# Designing an antibody against a Bacteroides DUF4248 protein

The target, a DUF4248 domain-containing protein from unclassified Bacteroides (possibly a single domain of it): MHQTLTPRSYGVKELASIYFPNIAPASASIRLKRWIRTTPALLTALAETNYRLSSRILTPRQVEIICTEFGQP

The starting antibody Fv: VH: EVQLVESGGGLVQPGGSLRLSCAASGFDISAYGMHWVRQAPGKGLEWVAYIFVSLGSTSYADSVKGRFTISADTSKNTAYLQMNSLRAEDTAVYYCARDDPRIDEDTGTVNLLGAAYWGQGTLVTVSS VL: DIQMTQSPSSLSASVGDRVTITCRASQSIDDYLAWYQQKPGKAPKLLIYSASRLHSGVPSRFSGSRSGTDFTLTISSLQPEDFATYYCQQQYEYPRTFGQGTKVEIK

Co-folded model of the target and the binder:
């Protein structure tokens, strides 16, 4: 059953655990950040939102951008 | 290997129109910000326009607003500059360039901080 | 729009000289400044981004620094291949304005 994300702000660990539910939240966060770091289209889009890779919280716009690139979890 | 090849330059009369192409290879233009930069003979560099097609983001220099339109066709991996109502002062070599996202490893900030990949340019001459 | 005032407009120097080029922004632009090198008939080449970060493959004799709205490109020991025109460009906002350029010529 696919979860549809509610359009809101998410914690990075929170969102990562939705994408990678079978590993620890800290490990999920590292994996999601690796996806972001290695995806130029996503980095270019996030650059327009004043995104910081060190952020623990994602704005609703940043969550939308990530989900558009990677698909709904 | 990343390559950018501009084409479509030539001689055109004032008030005329011309479309420049920037054919990209070695990368997907939908993943990067693309710029046009021009240089009049014997003069400095002037930024002209920007596009990030995946978000529909565009920006223009004041000197070209309302006359020039930047666009991209991702199926052809090509950016375009449509130039209308051309003036003598638009005479220049026109470059396209790819701007890469960069991460500041100290702060984690992500920005577009300089174009490392450029075409060799195409000359537009606007003269009677 | 942000004005970038570059100085000097030209300079003459000898191989081995230390060369300094200055660019001043009309307002705060943080560290969002790039330096480009351009040789006649060629496209610009990125040297420095984020005011002080060397682009890959650029020789270590090039360096950049910032003090407030003043930015400096330094070539510690000028080489024959460094005779070119240098441009700063602010990366803070659109339009992404260039300085007027500094031509470095052989003395």
């Amino acid at each position: 059953m696919h979860q549809t994300l509610t359009p809101r702000s998410y914690g990075v660990k929170e969102l990562a655990s939705i994408y990678f539910p079978n590993i620890a939240p800290a490990s999920a966060s590292i994996r999601l950040k690796r996806w972001i770091r290695t995806t130029p289209a996503l980095l270019t889009a996030l650059a327009e939102t004043n995104y910081r890779l060190s952020s623990r919280i994602l704005t609703p716009r940043q969550v939308e951008i990530i989900c558009t690139e990677f698909g709904q979890p | 290997e990343v390559q950018l090849v501009e084409s479509g330059g030539g001689l055109v009369q004032p008030g005329g129109s011309l479309r420049l192409s920037c054919a990209a290879s070695g990368f997907d233009i939908s993943a990067y910000g693309m710029h046009w930069v021009r240089q009049a003979p014997g003069k400095g560099l002037e930024w002209v326009a920007y596009i990030f097609v995946s978000l529909g983001s565009t920006s223009y220099a004041d000197s070209v607003k309302g006359r020039f339109t930047i666009s991209a066709d991702t199926s052809k991996n090509t950016a375009y500059l449509q130039m209308n109502s051309l003036r003598a002062e638009d005479t220049a070599v026109y470059y396209c360039a790819r701007d890469d996202p960069r991460i500041d490893e100290d702060t984690g900030t992500v920005n577009l901080l300089g174009a490392a990949y450029w075409g060799q340019g195409t000359l537009v001459t606007v003269s009677s | 729009d942000i004005q970038m005032t570059q100085s000097p407009s030209s300079l003459s120097a000898s191989v081995g000289d230390r060369v300094t080029i200055t660019c001043r922004a009309s307002q705060s632009i943080d560290d969002y400044l790039a330096w480009y090198q351009q040789k006649p008939g060629k496209a610009p080449k990125l040297l420095i981004y984020s005011a002080s970060r060397l682009h890959s493959g650029v020789p270590s004799r090039f360096s950049g620094s910032r003090s407030g709205t003043d930015f400096t490109l330094t070539i510690s020991s000028l080489q024959p291949e460094d005779f070119a025109t240098y441009y700063c460009q602010q990366q803070y906002e659109y339009p992404r304005t260039f300085g007027q350029g500094t031509k470095v010529e052989i003395k």

The site comprises a helical stretch from Arg37 to Glu48, a loop from Thr49 to Ser54, and helical residues Ile65, Thr68 and Glu69. Antibody residues carry H: for the heavy chain or L: for the light chain, and unprefixed residues are the target's. Numbering is sequential along each chain, not by an antibody scheme.

All structures here are computer models, and all effects on binding are predicted from them, not measured. Each step is compared with the working design, the best one so far.

## Step 1

What happens on mutating H:alanine 31 to aspartate in CDR-H1 and H:phenylalanine 52 to leucine in CDR-H2?

Result: The pair is predicted to destabilize the complex greatly. Originally, H:Ala31 rests against Pro40 and Ala41 and hydrogen-bonds to Thr44 through its backbone, while H:Phe52 covers Thr44 and Ala45. The mutant has no reliable pose. A new charge and a lost ring could each suit this largely nonpolar patch poorly.

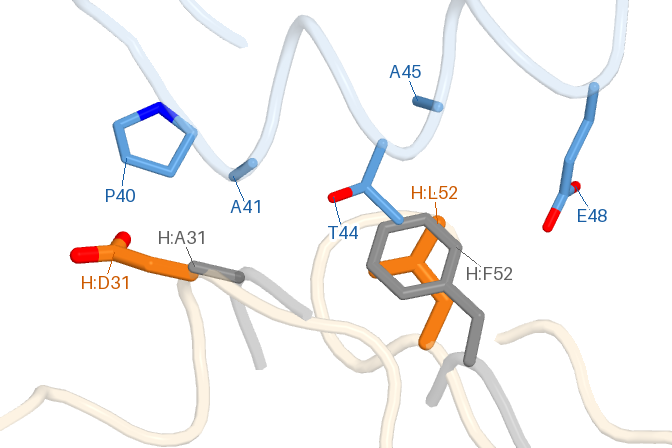
H:Phe52 to leucine and H:Ala31 to aspartate near Pro40, Ala41, Thr44, Ala45 and Glu48, with old side chains gray, new ones orange and target residues blue. Only one of the repeated predictions is pictured each time, with dashes for its possible hydrogen bonds; the description keeps to bonds found in a majority of the models.

## Step 2

How does the design fare with H:alanine 31 to aspartate, H:proline 101 to tyrosine in CDR-H3, and L:tyrosine 32 to phenylalanine in CDR-L1?

Result: Predicted affinity is much lower. H:Pro101 originally lies against Leu43 and Thr44, whereas L:Tyr32 has no consistent target contact. The mutant cannot be placed with confidence. H:Asp31 is shared with step 1, making it a suspect, though it is never tested alone.

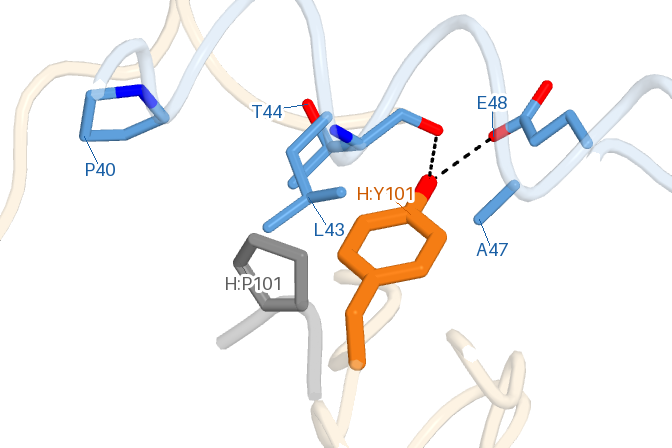
H:Pro101 to tyrosine, with Pro40, Leu43, Thr44, Ala47 and Glu48.

## Step 3

What is the effect of H:isoleucine 103 to lysine in CDR-H3?

Result: It is predicted to impair binding severely. The isoleucine nestles against Arg37, Leu43 and Leu53, and with lysine no trustworthy pose emerges. A positive charge is probably unwelcome between two leucines and an arginine.

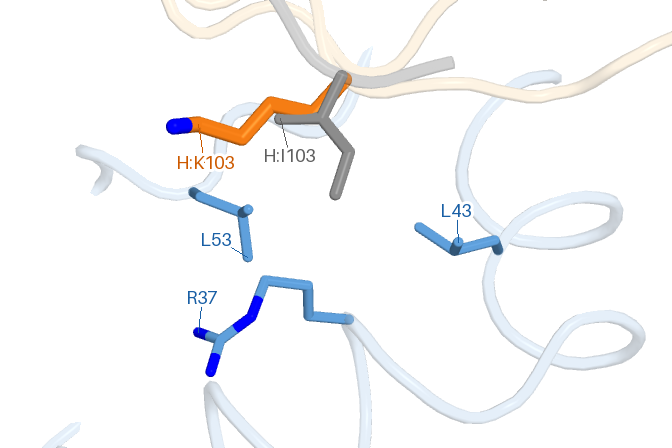
H:Ile103 to lysine, with Arg37, Leu43 and Leu53.

## Step 4

What follows from H:glycine 33 to serine in CDR-H1, with H:threonine 109 to leucine and H:asparagine 111 to histidine in CDR-H3?

Result: The trio is predicted to improve binding and becomes the working design. H:Thr109 only grazes Tyr51 and Arg52, whereas the longer leucine settles against Asn50 and Arg52. Before and after, H:33 just brushes Thr44 and H:111 just brushes Ala47. The added packing is a plausible explanation, but the three contributions cannot be separated.

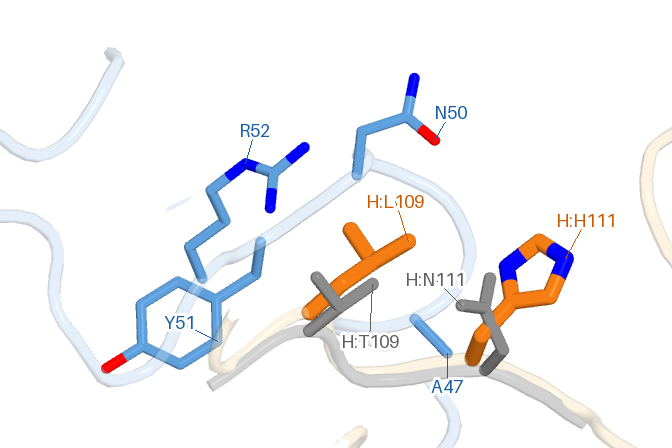
H:Thr109 to leucine and H:Asn111 to histidine, with Ala47, Asn50, Tyr51 and Arg52.

## Step 5

What comes of H:tyrosine 50 to lysine and H:serine 57 to glutamate in CDR-H2, plus H:leucine 109 to aspartate?

Result: Predicted affinity is lower. H:Tyr50 and H:Ser57 originally hydrogen-bond to Glu48. In the mutant, H:Lys50 forms a salt bridge with Glu48, H:Glu57 with Arg61, and both H:Asp109 and L:Asp30 with Arg52. However, H:109 leaves Asn50, and H:Gly108 loses its backbone hydrogen bond to Leu53. The new ion pairs may not repay that loss and the cost of stripping water from charged groups.

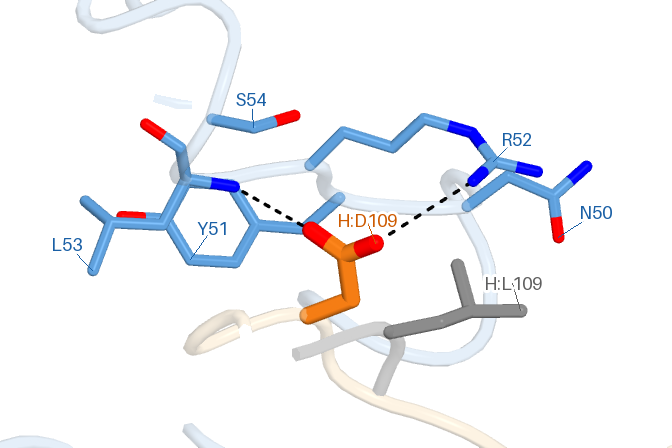
H:Leu109 to aspartate beside the target loop from Asn50 to Ser54.

## Step 6

How about H:serine 57 to glutamate with H:leucine 109 to valine?

Result: These mutations are predicted to destabilize the complex substantially. Neither new residue holds a lasting target contact, and both H:57 and H:Tyr50 lose their hydrogen bonds to Glu48. Valine may be too short to reach Asn50 and Arg52, while glutamate may be repelled by Glu48.

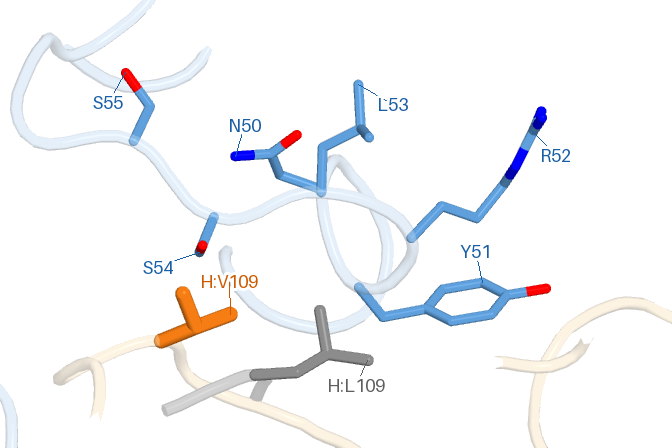
H:Leu109 to valine beside target residues Asn50 to Ser55.

## Step 7

What happens with H:serine 33 to tyrosine and, in CDR-H3, H:threonine 107 to leucine?

Result: Predicted affinity is far lower. H:Thr107 originally hydrogen-bonds to Arg52 through its side chain and to Arg52 and Ser54 through its backbone, while H:Ser33 skims Thr44. The mutant's pose is uncertain. Leucine lacks the threonine hydroxyl, and tyrosine may crowd a small position, so either could be responsible.

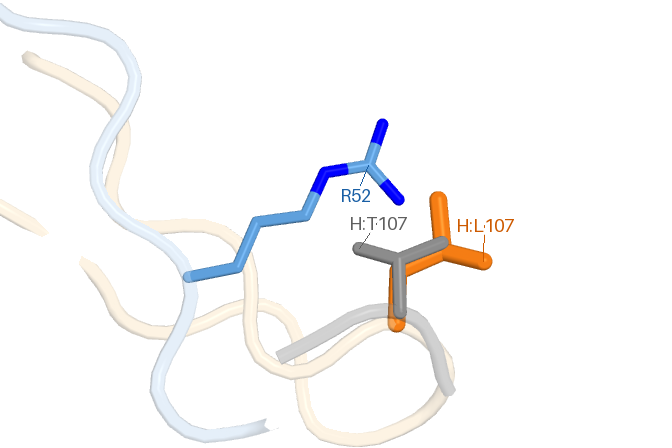
H:Thr107 to leucine, with Arg52.

## Step 8

What does H:proline 101 to leucine do?

Result: This mutation is predicted to impair binding sharply. Proline sits against Leu43 and Thr44, but the leucine variant finds no dependable pose. Hydrophobicity alone seems insufficient here, and proline's restraint on the loop backbone may matter in this design.

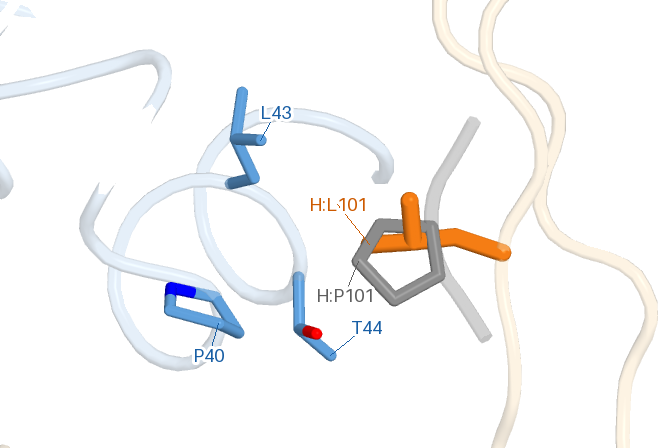
H:Pro101 to leucine, with Pro40, Leu43 and Thr44.

## Step 9

What is the effect of H:tyrosine 50 to alanine?

Result: The complex is predicted to be strongly destabilized, and no convincing pose remains. Alanine cannot make the tyrosine's hydrogen bond to Glu48. Removing the ring may also take support from neighboring loops, so the hydrogen bond need not be the whole explanation.

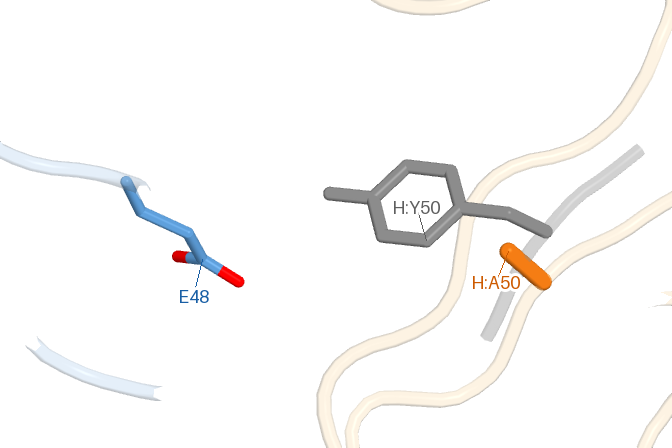
H:Tyr50 to alanine, with Glu48.

## Step 10

How does the design fare with H:serine 57 to histidine and H:isoleucine 103 to tryptophan?

Result: Predicted affinity is much lower. Histidine preserves the hydrogen bond to Glu48. Tryptophan still meets Arg37 and Leu53 but loses Leu43, while H:Val110 gains contact with Leu53. The broad ring may fit less snugly than isoleucine, although these modest changes do not fully explain so large a drop.

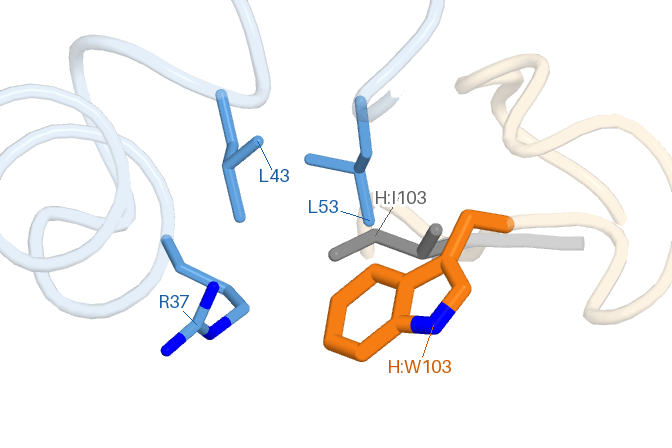
H:Ile103 to tryptophan, with Arg37, Leu43 and Leu53.

## Step 11

What follows from H:leucine 55 to isoleucine in CDR-H2, with H:threonine 107 to serine and H:leucine 109 to alanine?

Result: The combination is predicted to impair binding heavily. H:Leu55 lies against Ala45 and Ile65, whereas isoleucine only grazes Ala45, Glu48 and Arg61. H:Ser107 keeps a side-chain hydrogen bond to Arg52 but not the backbone bonds, and H:Ala109 retains Arg52 but loses Asn50. These losses probably add up.

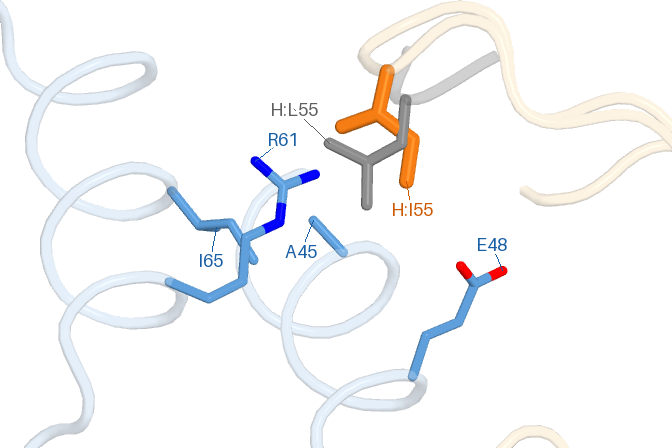
H:Leu55 to isoleucine, with Ala45, Glu48, Arg61 and Ile65.

## Step 12

What comes of H:leucine 55 to isoleucine with H:valine 110 to tyrosine in CDR-H3?

Result: The pair is predicted to destabilize the complex severely. H:Val110 originally tucks among Leu43, Ala47 and Tyr51, and its backbone hydrogen-bonds to that of Tyr51. The mutant cannot be positioned reliably. Tyrosine may be too bulky for this niche, though the mutation at H:55 may also contribute.

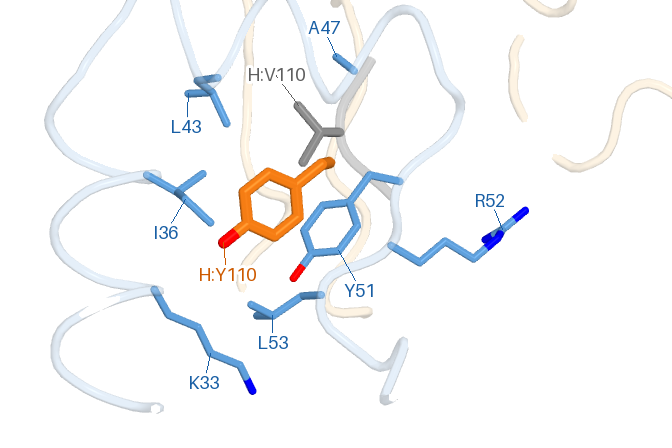
H:Val110 to tyrosine, with Lys33, Ile36, Leu43, Ala47, Tyr51, Arg52 and Leu53.

## Step 13

What does H:leucine 55 to isoleucine do alone?

Result: Predicted affinity is lower. Firm packing against Ala45 and Ile65 again gives way to glancing contacts. Isoleucine branches closer to the backbone, which probably shortens its reach toward Ile65. The drop is smaller than in steps 11 and 12, suggesting that the accompanying mutations there carry costs of their own.

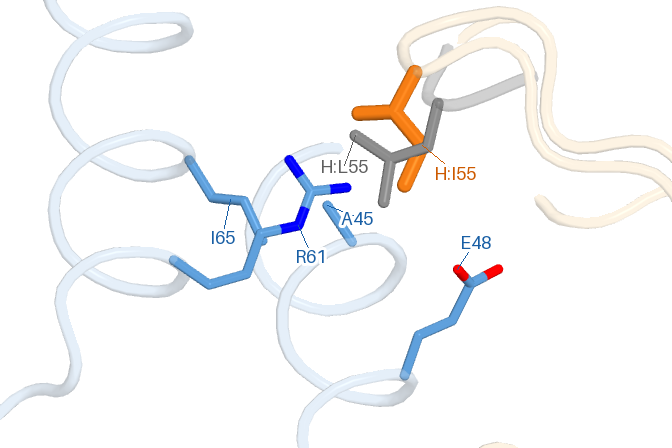
H:Leu55 to isoleucine as a single mutation, with Ala45, Glu48, Arg61 and Ile65.

## Step 14

What happens with H:phenylalanine 52 to arginine, H:histidine 111 to tyrosine and, in CDR-L1, L:aspartate 31 to serine?

Result: Together they are predicted to impair binding. Arginine abandons Thr44 and Ala45 for contact with Ala41 and a salt bridge to Glu69. H:Ala31 trades its Thr44 hydrogen bond for one to Ala41, and H:Tyr50 releases Glu48. H:111 still only brushes Ala47, and L:31 remains without a steady contact. The salt bridge may not make up for the displaced ring and shifted interface.

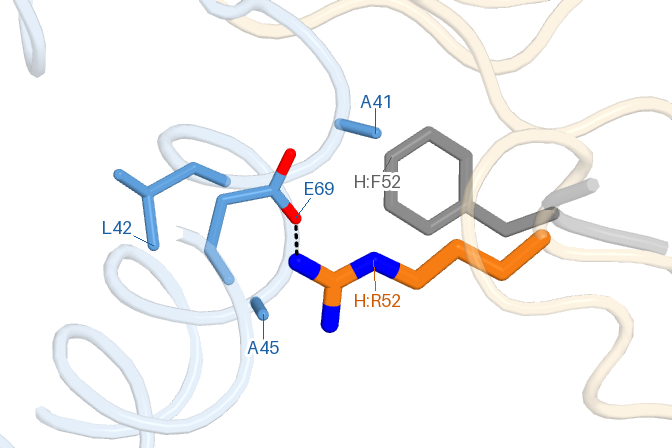
H:Phe52 to arginine, with Ala41, Leu42, Ala45 and Glu69, and the old binder laid onto the new pose.

## Step 15

What is the effect of H:glycine 108 to tyrosine in CDR-H3?

Result: This mutation is predicted to stabilize the complex and joins the working design. Glycine offers only a backbone hydrogen bond to Leu53. Tyrosine keeps that bond and lays its side chain against Leu53 and Ser54. The gain probably comes from covering more of the target loop without disturbing the backbone pairing.

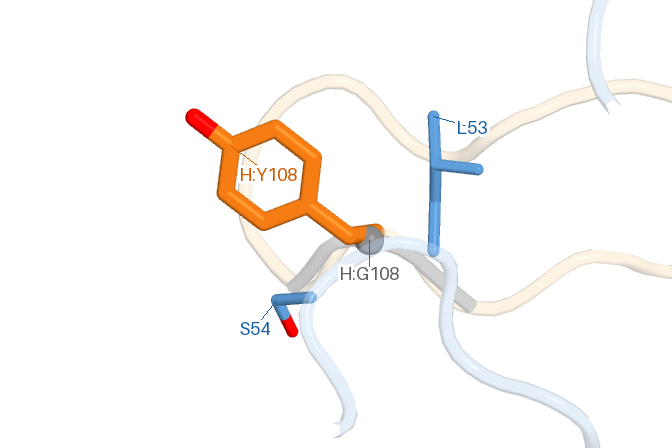
H:Gly108 to tyrosine, with Leu53 and Ser54.

## Step 16

What does H:proline 101 to tyrosine do alone?

Result: Predicted affinity is far lower. Tyrosine retains Leu43 and Thr44 and adds Pro40, while H:Leu55 reaches Thr68 and L:Tyr32 hydrogen-bonds to the Ala47 backbone. But H:Tyr50 and H:Ser57 both lose their bonds to Glu48, and the negatively charged H:Asp99 now lies near it. Those changes around Glu48 may outweigh the extra packing.

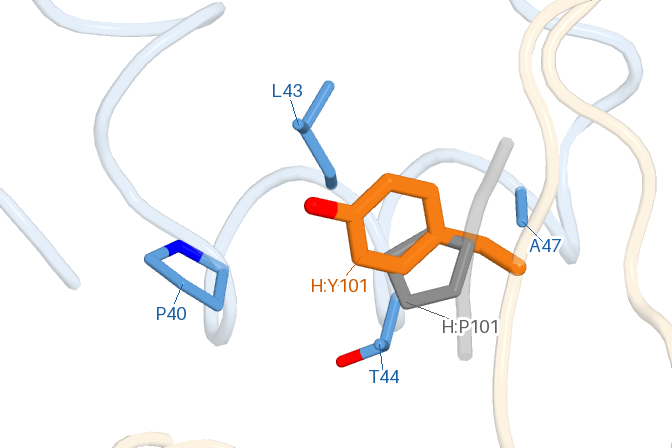
H:Pro101 to tyrosine, with Pro40, Leu43, Thr44 and Ala47.

## Step 17

How does the design fare with H:leucine 55 to methionine and H:proline 101 to tyrosine?

Result: The pair is predicted to improve binding and becomes the working design. H:Tyr101 again adds Pro40, with the same drawbacks around Glu48. H:Leu55 contacts Ala45 and Glu48 in the preceding working design, whereas methionine spans Ala45, Ile65 and Thr68. H:Phe52 also gains Ala41.

Only methionine distinguishes this variant from step 16, so it accounts for the turnaround when H:Tyr101 is present. Its long, flexible side chain may suit the rearranged interface better. It is not tested alongside H:Pro101.

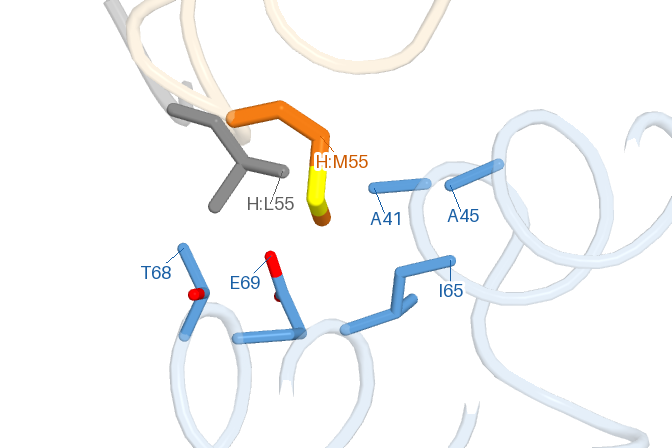
H:Leu55 to methionine, with Ala41, Ala45, Ile65, Thr68 and Glu69, and the old binder laid onto the new pose.

## What does this target want from a binder?

The best design comes from step 17 and carries H:Ser33, H:Met55, H:Tyr101, H:Tyr108, H:Leu109 and H:His111. Its interface is modelled with confidence, and its predicted affinity is far higher than at the start.

Its sequence: VH: EVQLVESGGGLVQPGGSLRLSCAASGFDISAYSMHWVRQAPGKGLEWVAYIFVSMGSTSYADSVKGRFTISADTSKNTAYLQMNSLRAEDTAVYYCARDDYRIDEDTYLVHLLGAAYWGQGTLVTVSS VL: DIQMTQSPSSLSASVGDRVTITCRASQSIDDYLAWYQQKPGKAPKLLIYSASRLHSGVPSRFSGSRSGTDFTLTISSLQPEDFATYYCQQQYEYPRTFGQGTKVEIK

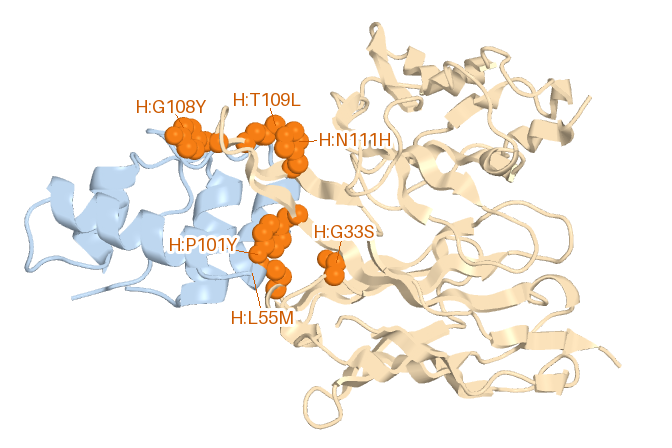
The whole final complex, with the target pale blue, the binder pale orange and side chains that differ from the start as orange spheres.

Along the helices, the predictions favor well-fitted, uncharged side chains: small H:Ala31 at Ala41, aromatic H:Phe52 across Ala41, Thr44 and Ala45, and long H:Met55 reaching Ile65 and Thr68. Tyrosine at H:101 covers Pro40, Leu43 and Thr44, but is favored only with H:Met55. Aliphatic H:Ile103 and H:Val110 meet at Leu43.

At the target loop, they favor backbone hydrogen bonds from H:Thr107, H:Tyr108 and H:Val110, reinforced by packing from the H:Tyr108 ring and the H:Leu109 side chain.

The favored design also gives charged target residues partners. H:Glu105 pairs with Arg37. Glu48, initially held by H:Tyr50 and H:Ser57, ends up hydrogen-bonded to L:Tyr94 and salt-bridged to L:Arg96, although H:Asp99 remains close by.

The predictions argue against lysine at H:103, isoleucine at H:55, leucine at H:101 and alanine at H:50. More tentatively, since these appear only in combinations, they disfavor aspartate at H:31, bulky rings at H:103 or H:110, shorter side chains at H:109, and giving up close packing for new salt bridges.